Scientist: Which residue stands out at this site?

Colleague: A phenylalanine in a loop of the target, a bacterial HEPN domain-containing protein, with several nanobody side chains gathered around its ring. Nothing here has been assayed: the structures and all effects on binding are model predictions.

Scientist: Here are the sequences, numbered consecutively without an antibody numbering scheme.

Target: MPDKKESLYPTDWIKKAKQDLDRVRRRLEDSDFEDGAFHLQQALEKYLKAYLLSKGWKLKRIHDLEELLDESIKHNPKFERFRKTCQKATGYYLIDRYPFITESPSLKEIQSALREGEKIARFILKEMGI

Starting nanobody: QVQLVESGGGVVQAGGSLRLSCAASGSFSDRYIVAWYRQAPGNVRRLVAAIRLSDSRSNYEDSVRGRFTISRDNAENTVSLQMNSLKPEDTAIYYCNVFLLENGVPTQISSWGQGTQVTVSS

Each step makes swaps in the parent sequence, the best nanobody so far. What about Ile33 to Arg with Phe99 to Met?

Colleague: That is a poorer predicted binder. Ile33, in CDR1, lay against target Phe100 and Ile101, and Phe99, in CDR3, against target Leu94. The variant has no reliable placement; a charge may suit that greasy patch badly.

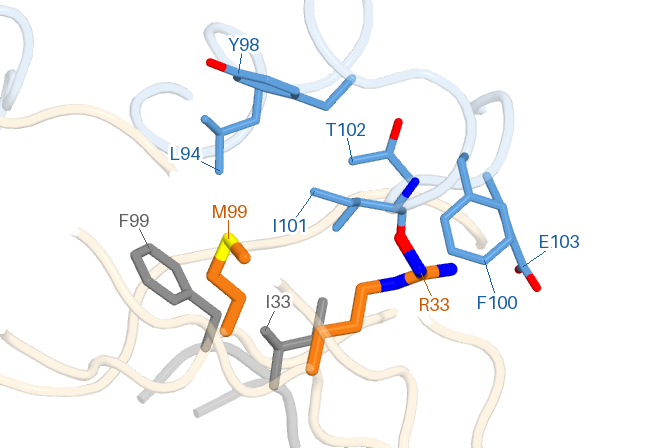
Ile33 to Arg and Phe99 to Met near target Leu94, Phe100 and Ile101, with old side chains gray, new ones orange and target residues blue. Dashes in these pictures mark polar contacts in a single prediction; the description keeps to bonds found in a majority of the models.

Scientist: Ile33 to Trp, Val105 to Ile and Gln108 to His?

Colleague: They underperform in silico. In CDR3, Val105 touched target Tyr92, Pro105 and Glu109, while Gln108 skimmed target Asp64 and Glu66. Extra bulk could crowd the interface, but the new pose is uncertain.

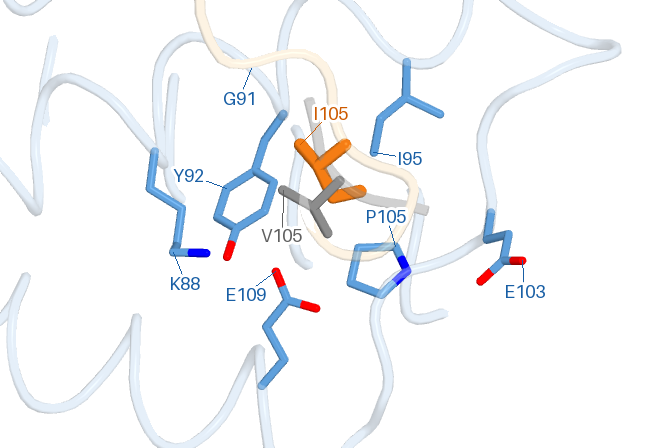
Val105 to Ile near target Tyr92, Pro105 and Glu109.

Scientist: Arg52 to Lys and Thr107 to Ile?

Colleague: A better predicted binder, and the new parent sequence. In CDR2, Arg52 hydrogen-bonded to the backbone of target Phe100; lysine stays against that residue and forms a salt bridge with target Glu103. In CDR3, Ile107 gives up threonine's contact with target Lys88 and just grazes target Gln87. The charge pair may help, though neither swap is isolated.

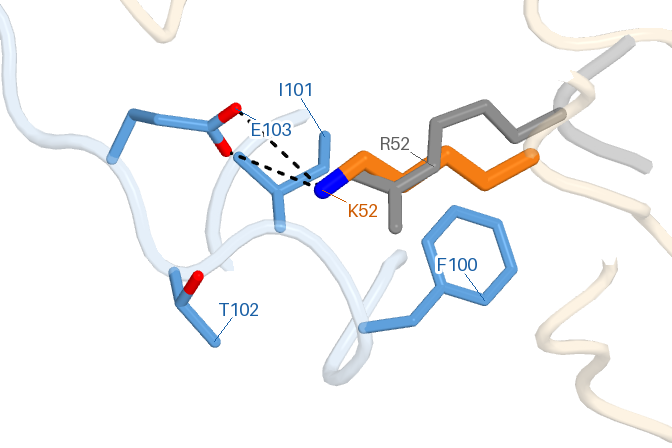
Arg52 to Lys near target Phe100 and Glu103.

Scientist: Asn59 to Thr with Pro106 to Arg?

Colleague: That is computed to be strongly unfavorable, with no dependable pose. Asn59, in CDR2, met target Pro99 and Phe100. Pro106 rested on target Gly91, Leu94 and Ile101, a nonpolar surface probably ill suited to arginine.

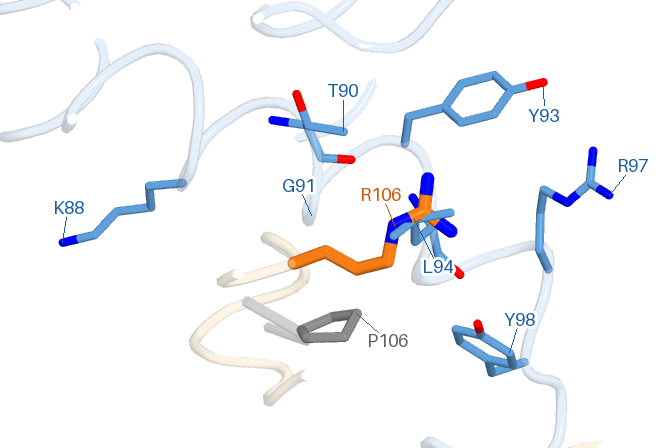
Pro106 to Arg, overlaid on the parent pose, near target Gly91 and Leu94.

Scientist: Ile33 to Phe, Gly104 to Pro and Ile107 to Leu?

Colleague: A much poorer predicted binder, which cannot be placed with confidence. Gly104 and Ile107 hardly touched the target, but proline could distort CDR3, and a ring at 33 could crowd target Phe100.

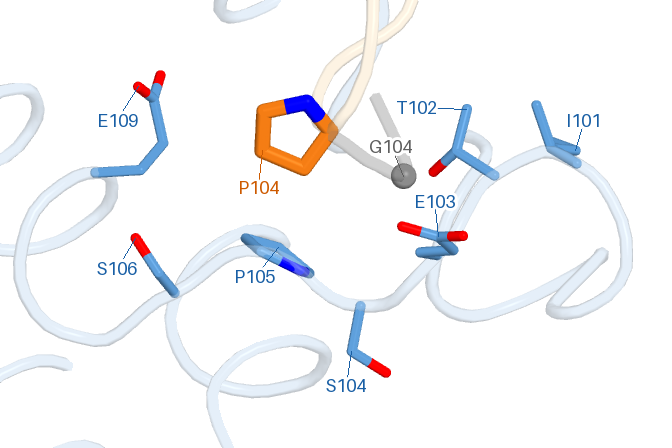
Gly104 to Pro near target Glu103 and Ser104.

Scientist: Phe99 to Trp, Gly104 to Ser and Pro106 to Met?

Colleague: These underperform badly in silico, leaving the pose unresolved. Tryptophan may be too large beside target Leu94, and replacing both glycine and proline may reshape CDR3.

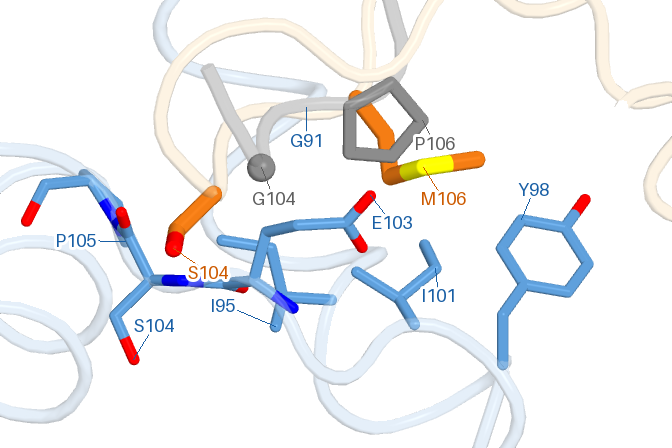
Pro106 to Met and Gly104 to Ser, overlaid on the parent pose, near target Ile95 and Glu103.

Scientist: Ile33 to Leu and Ile107 to Pro?

Colleague: They are predicted to destabilize the complex greatly, and no trustworthy pose emerges. Leucine branches differently and might fit target Phe100 and Ile101 less well, or proline might strain the CDR3 backbone.

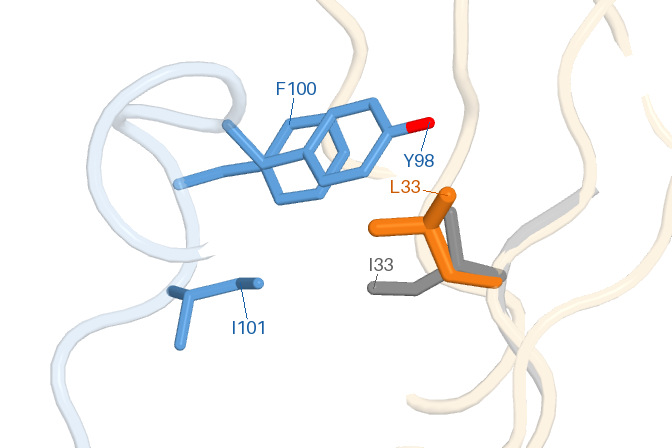
Ile33 to Leu, overlaid on the parent pose, near target Phe100 and Ile101.

Scientist: Leu101 to Asn, Gly104 to Arg and Pro106 to Glu?

Colleague: The set is computed to be very unfavorable. Leu101, in CDR3, and Pro106 both leaned on target Ile101. The new arrangement is unclear, but polar groups would plausibly cover that hydrophobic side chain poorly.

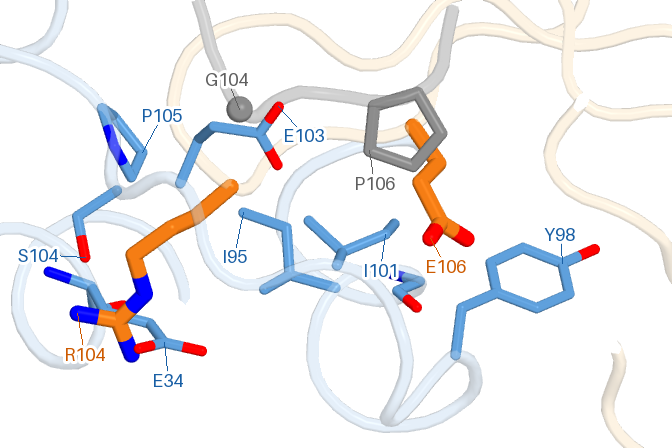
Pro106 to Glu and Gly104 to Arg, overlaid on the parent pose, near target Ile95, Ile101 and Glu103.

Scientist: Lys52 to Ile with Leu101 to Tyr?

Colleague: A far poorer predicted binder, without a credible pose. Isoleucine cannot replace lysine's salt bridge to target Glu103, and tyrosine may overfill the space beside target Ile101.

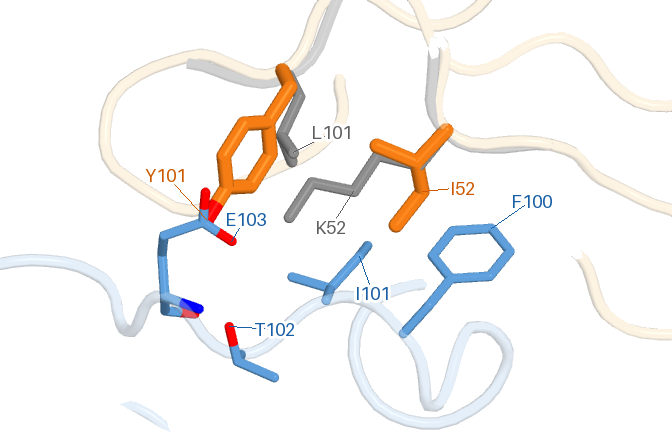
Lys52 to Ile and Leu101 to Tyr, overlaid on the parent pose, near target Ile101 and Glu103.

Scientist: Ile33 to Gly and Arg57 to His?

Colleague: That underperforms by a wide margin in silico. Ile33 and CDR2's Arg57 both flanked target Phe100. The model cannot settle on a placement, perhaps because glycine and the shorter histidine leave that ring uncovered.

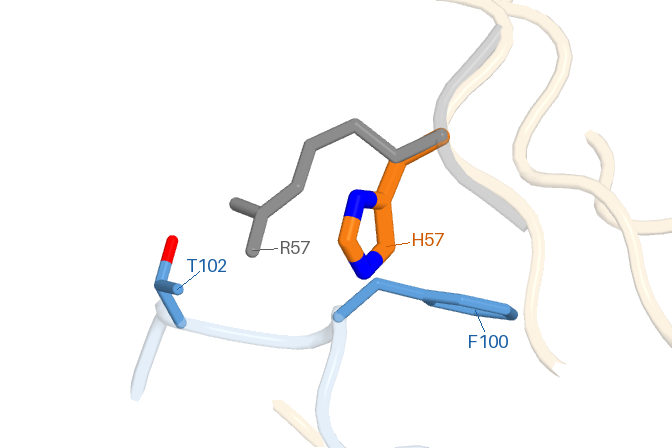
Arg57 to His, overlaid on the parent pose, near target Phe100 and Thr102.

Scientist: Asn59 to Phe and Gln108 to Lys?

Colleague: The pair is predicted to stabilize the complex and becomes the parent sequence. Phe59 keeps asparagine's contacts with target Pro99 and Phe100 and adds target Tyr98. Gln108 only brushed target Gln87, whereas Lys108 makes a backbone hydrogen bond with it and salt bridges with target Asp64 and Glu66. Ile107 also reaches target Lys88. Both the aromatic contact and the charge pairing could contribute.

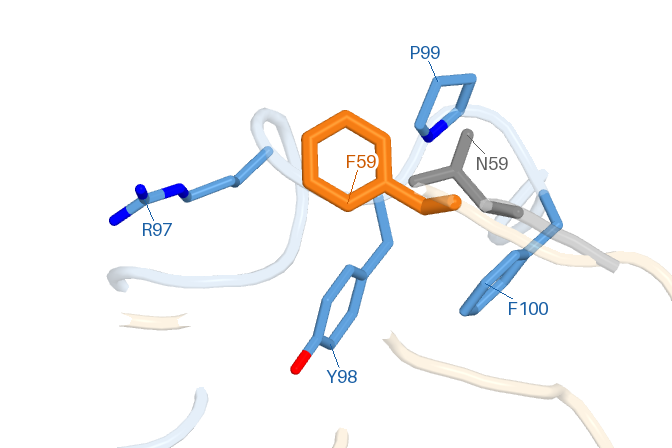
Asn59 to Phe near target Tyr98, Pro99 and Phe100.

Scientist: Lys52 back to Arg, with Lys108 to Arg?

Colleague: That is computed to be about neutral, so the parent sequence stays. In this background, either residue at 52 hydrogen-bonds to the backbone of target Phe100. Arg108 retains the salt bridges but loses the bond to target Gln87, and nearby contacts come and go. Positive charge may matter more than which residue supplies it.

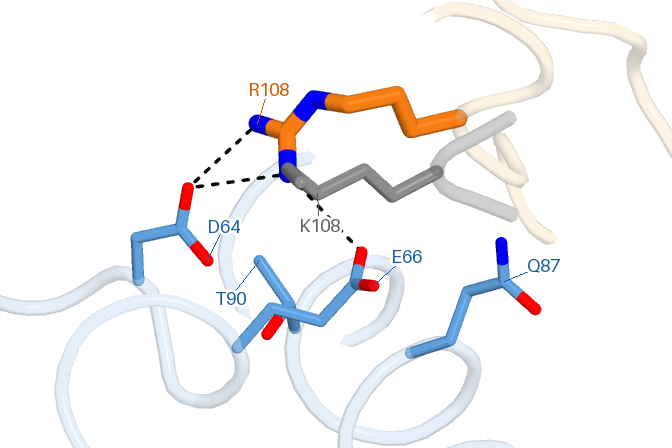
Lys108 to Arg near target Asp64, Glu66 and Gln87.

Scientist: Ala35 to Val and Gly104 to Thr?

Colleague: They are computed to be unfavorable. Ala35, in CDR1, scarcely reached target Tyr98; valine meets target Leu94 instead. Thr104 touches target Glu103 and hydrogen-bonds to target Glu109. However, Ile33 loses target Tyr98 and Phe100, and Lys52 loses its hydrogen bond. Those losses may outweigh the gains.

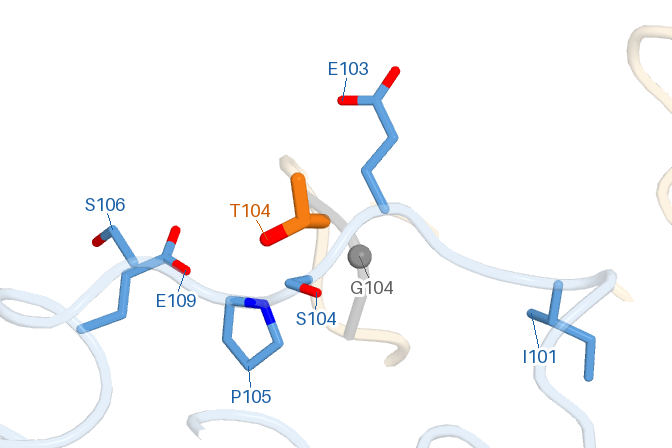
Gly104 to Thr near target Glu103 and Glu109.

Scientist: Ala50 to Thr with Gly104 to Ala?

Colleague: A much poorer predicted binder, its pose in doubt. Ala50, in CDR2, sat against target Tyr98 and Phe100, where threonine may not fit. Gly104 made little contact, but may permit a bend that other residues resist.

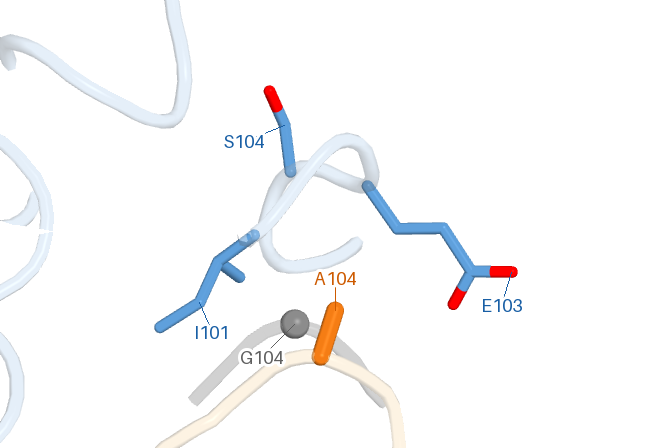
Gly104 to Ala near target Ile101, Glu103 and Ser104.

Scientist: Lys52 to Arg with Phe59 back to Asn?

Colleague: This underperforms in silico. Arg52 keeps lysine's contacts. Asn59 gains a hydrogen bond to the backbone of target Arg97 but loses target Tyr98, and framework contacts from Leu47 and Trp112 disappear. Since Arg52 appeared in the neutral step, losing the ring is the likelier cause.

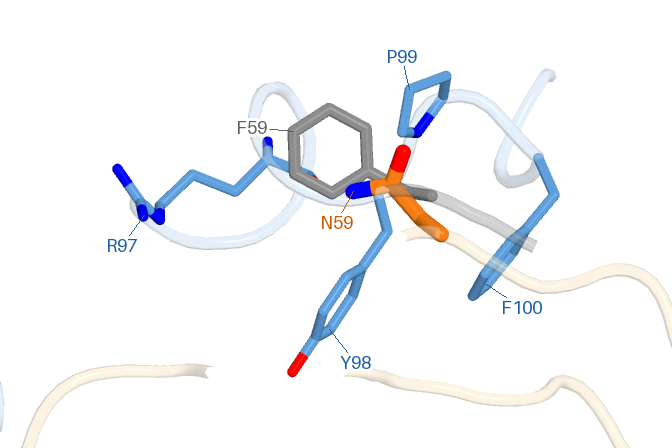
Phe59 to Asn near target Arg97, Tyr98 and Phe100.

Scientist: Ala35 to Gln, Asn103 to Ala and Ile107 back to Thr?

Colleague: A far better predicted binder, and it is carried forward. Gln35 lies against target Tyr98 and hydrogen-bonds to it, where alanine fell short. Thr107 keeps target Lys88 and adds target Gln87, while position 103, in CDR3, remains peripheral. Phe99 gains target Thr90 and Gly91, though some contacts elsewhere lapse. Glutamine's reach is a plausible explanation, but the swaps are not separated.

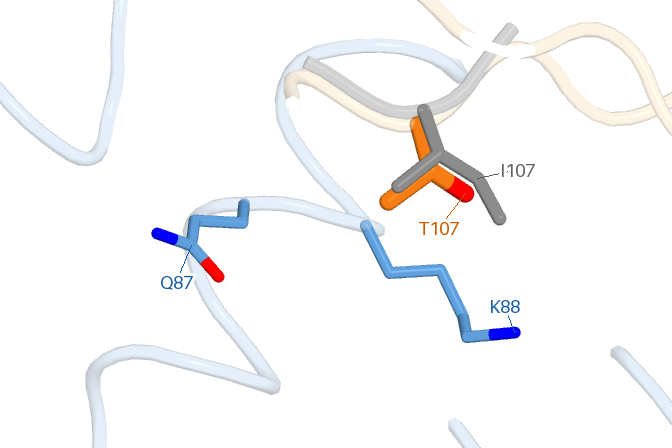
Ile107 to Thr near target Gln87 and Lys88.

Scientist: Which design is best overall?

Colleague: That last one, a far better predicted binder than the start, with a confidently modelled interface. It carries Gln35, Lys52, Phe59, Ala103 and Lys108.

Final nanobody: QVQLVESGGGVVQAGGSLRLSCAASGSFSDRYIVQWYRQAPGNVRRLVAAIKLSDSRSFYEDSVRGRFTISRDNAENTVSLQMNSLKPEDTAIYYCNVFLLEAGVPTKISSWGQGTQVTVSS

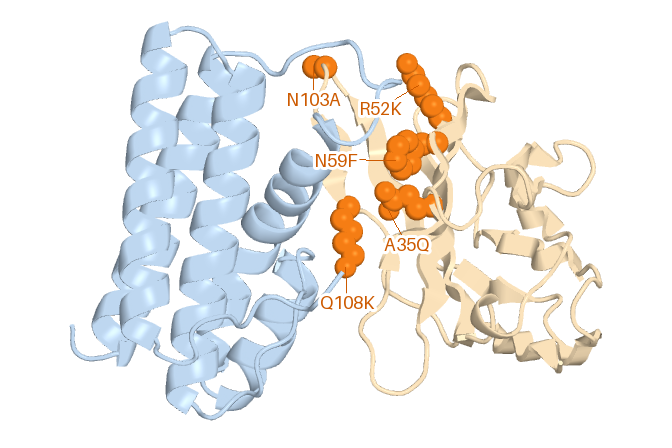
The final complex, target pale blue and nanobody pale orange, with side chains that differ from the start as orange spheres.

Scientist: So what does this target want?

Colleague: The predictions favor enclosing its Tyr98-to-Ile101 loop with the nanobody's hydrophobic Ile33, Leu47 and Leu101, small Ala50, aromatic Phe59 and long, basic residues at 52 and 57, while Gln35 hydrogen-bonds to target Tyr98. Against the target helix spanning Gln87 to Ile95, they favor Phe99, Val105, Pro106 and Thr107. Target Asp64 and Glu66 suit a positive charge at 108, and framework Arg45 and Glu61 pair with target Glu67 and Arg97.

They disfavor charges on the hydrophobic patch, extra bulk at 50, and replacing Ile33, Gly104 or Pro106. Those swaps always came in combinations, so each warning is tentative.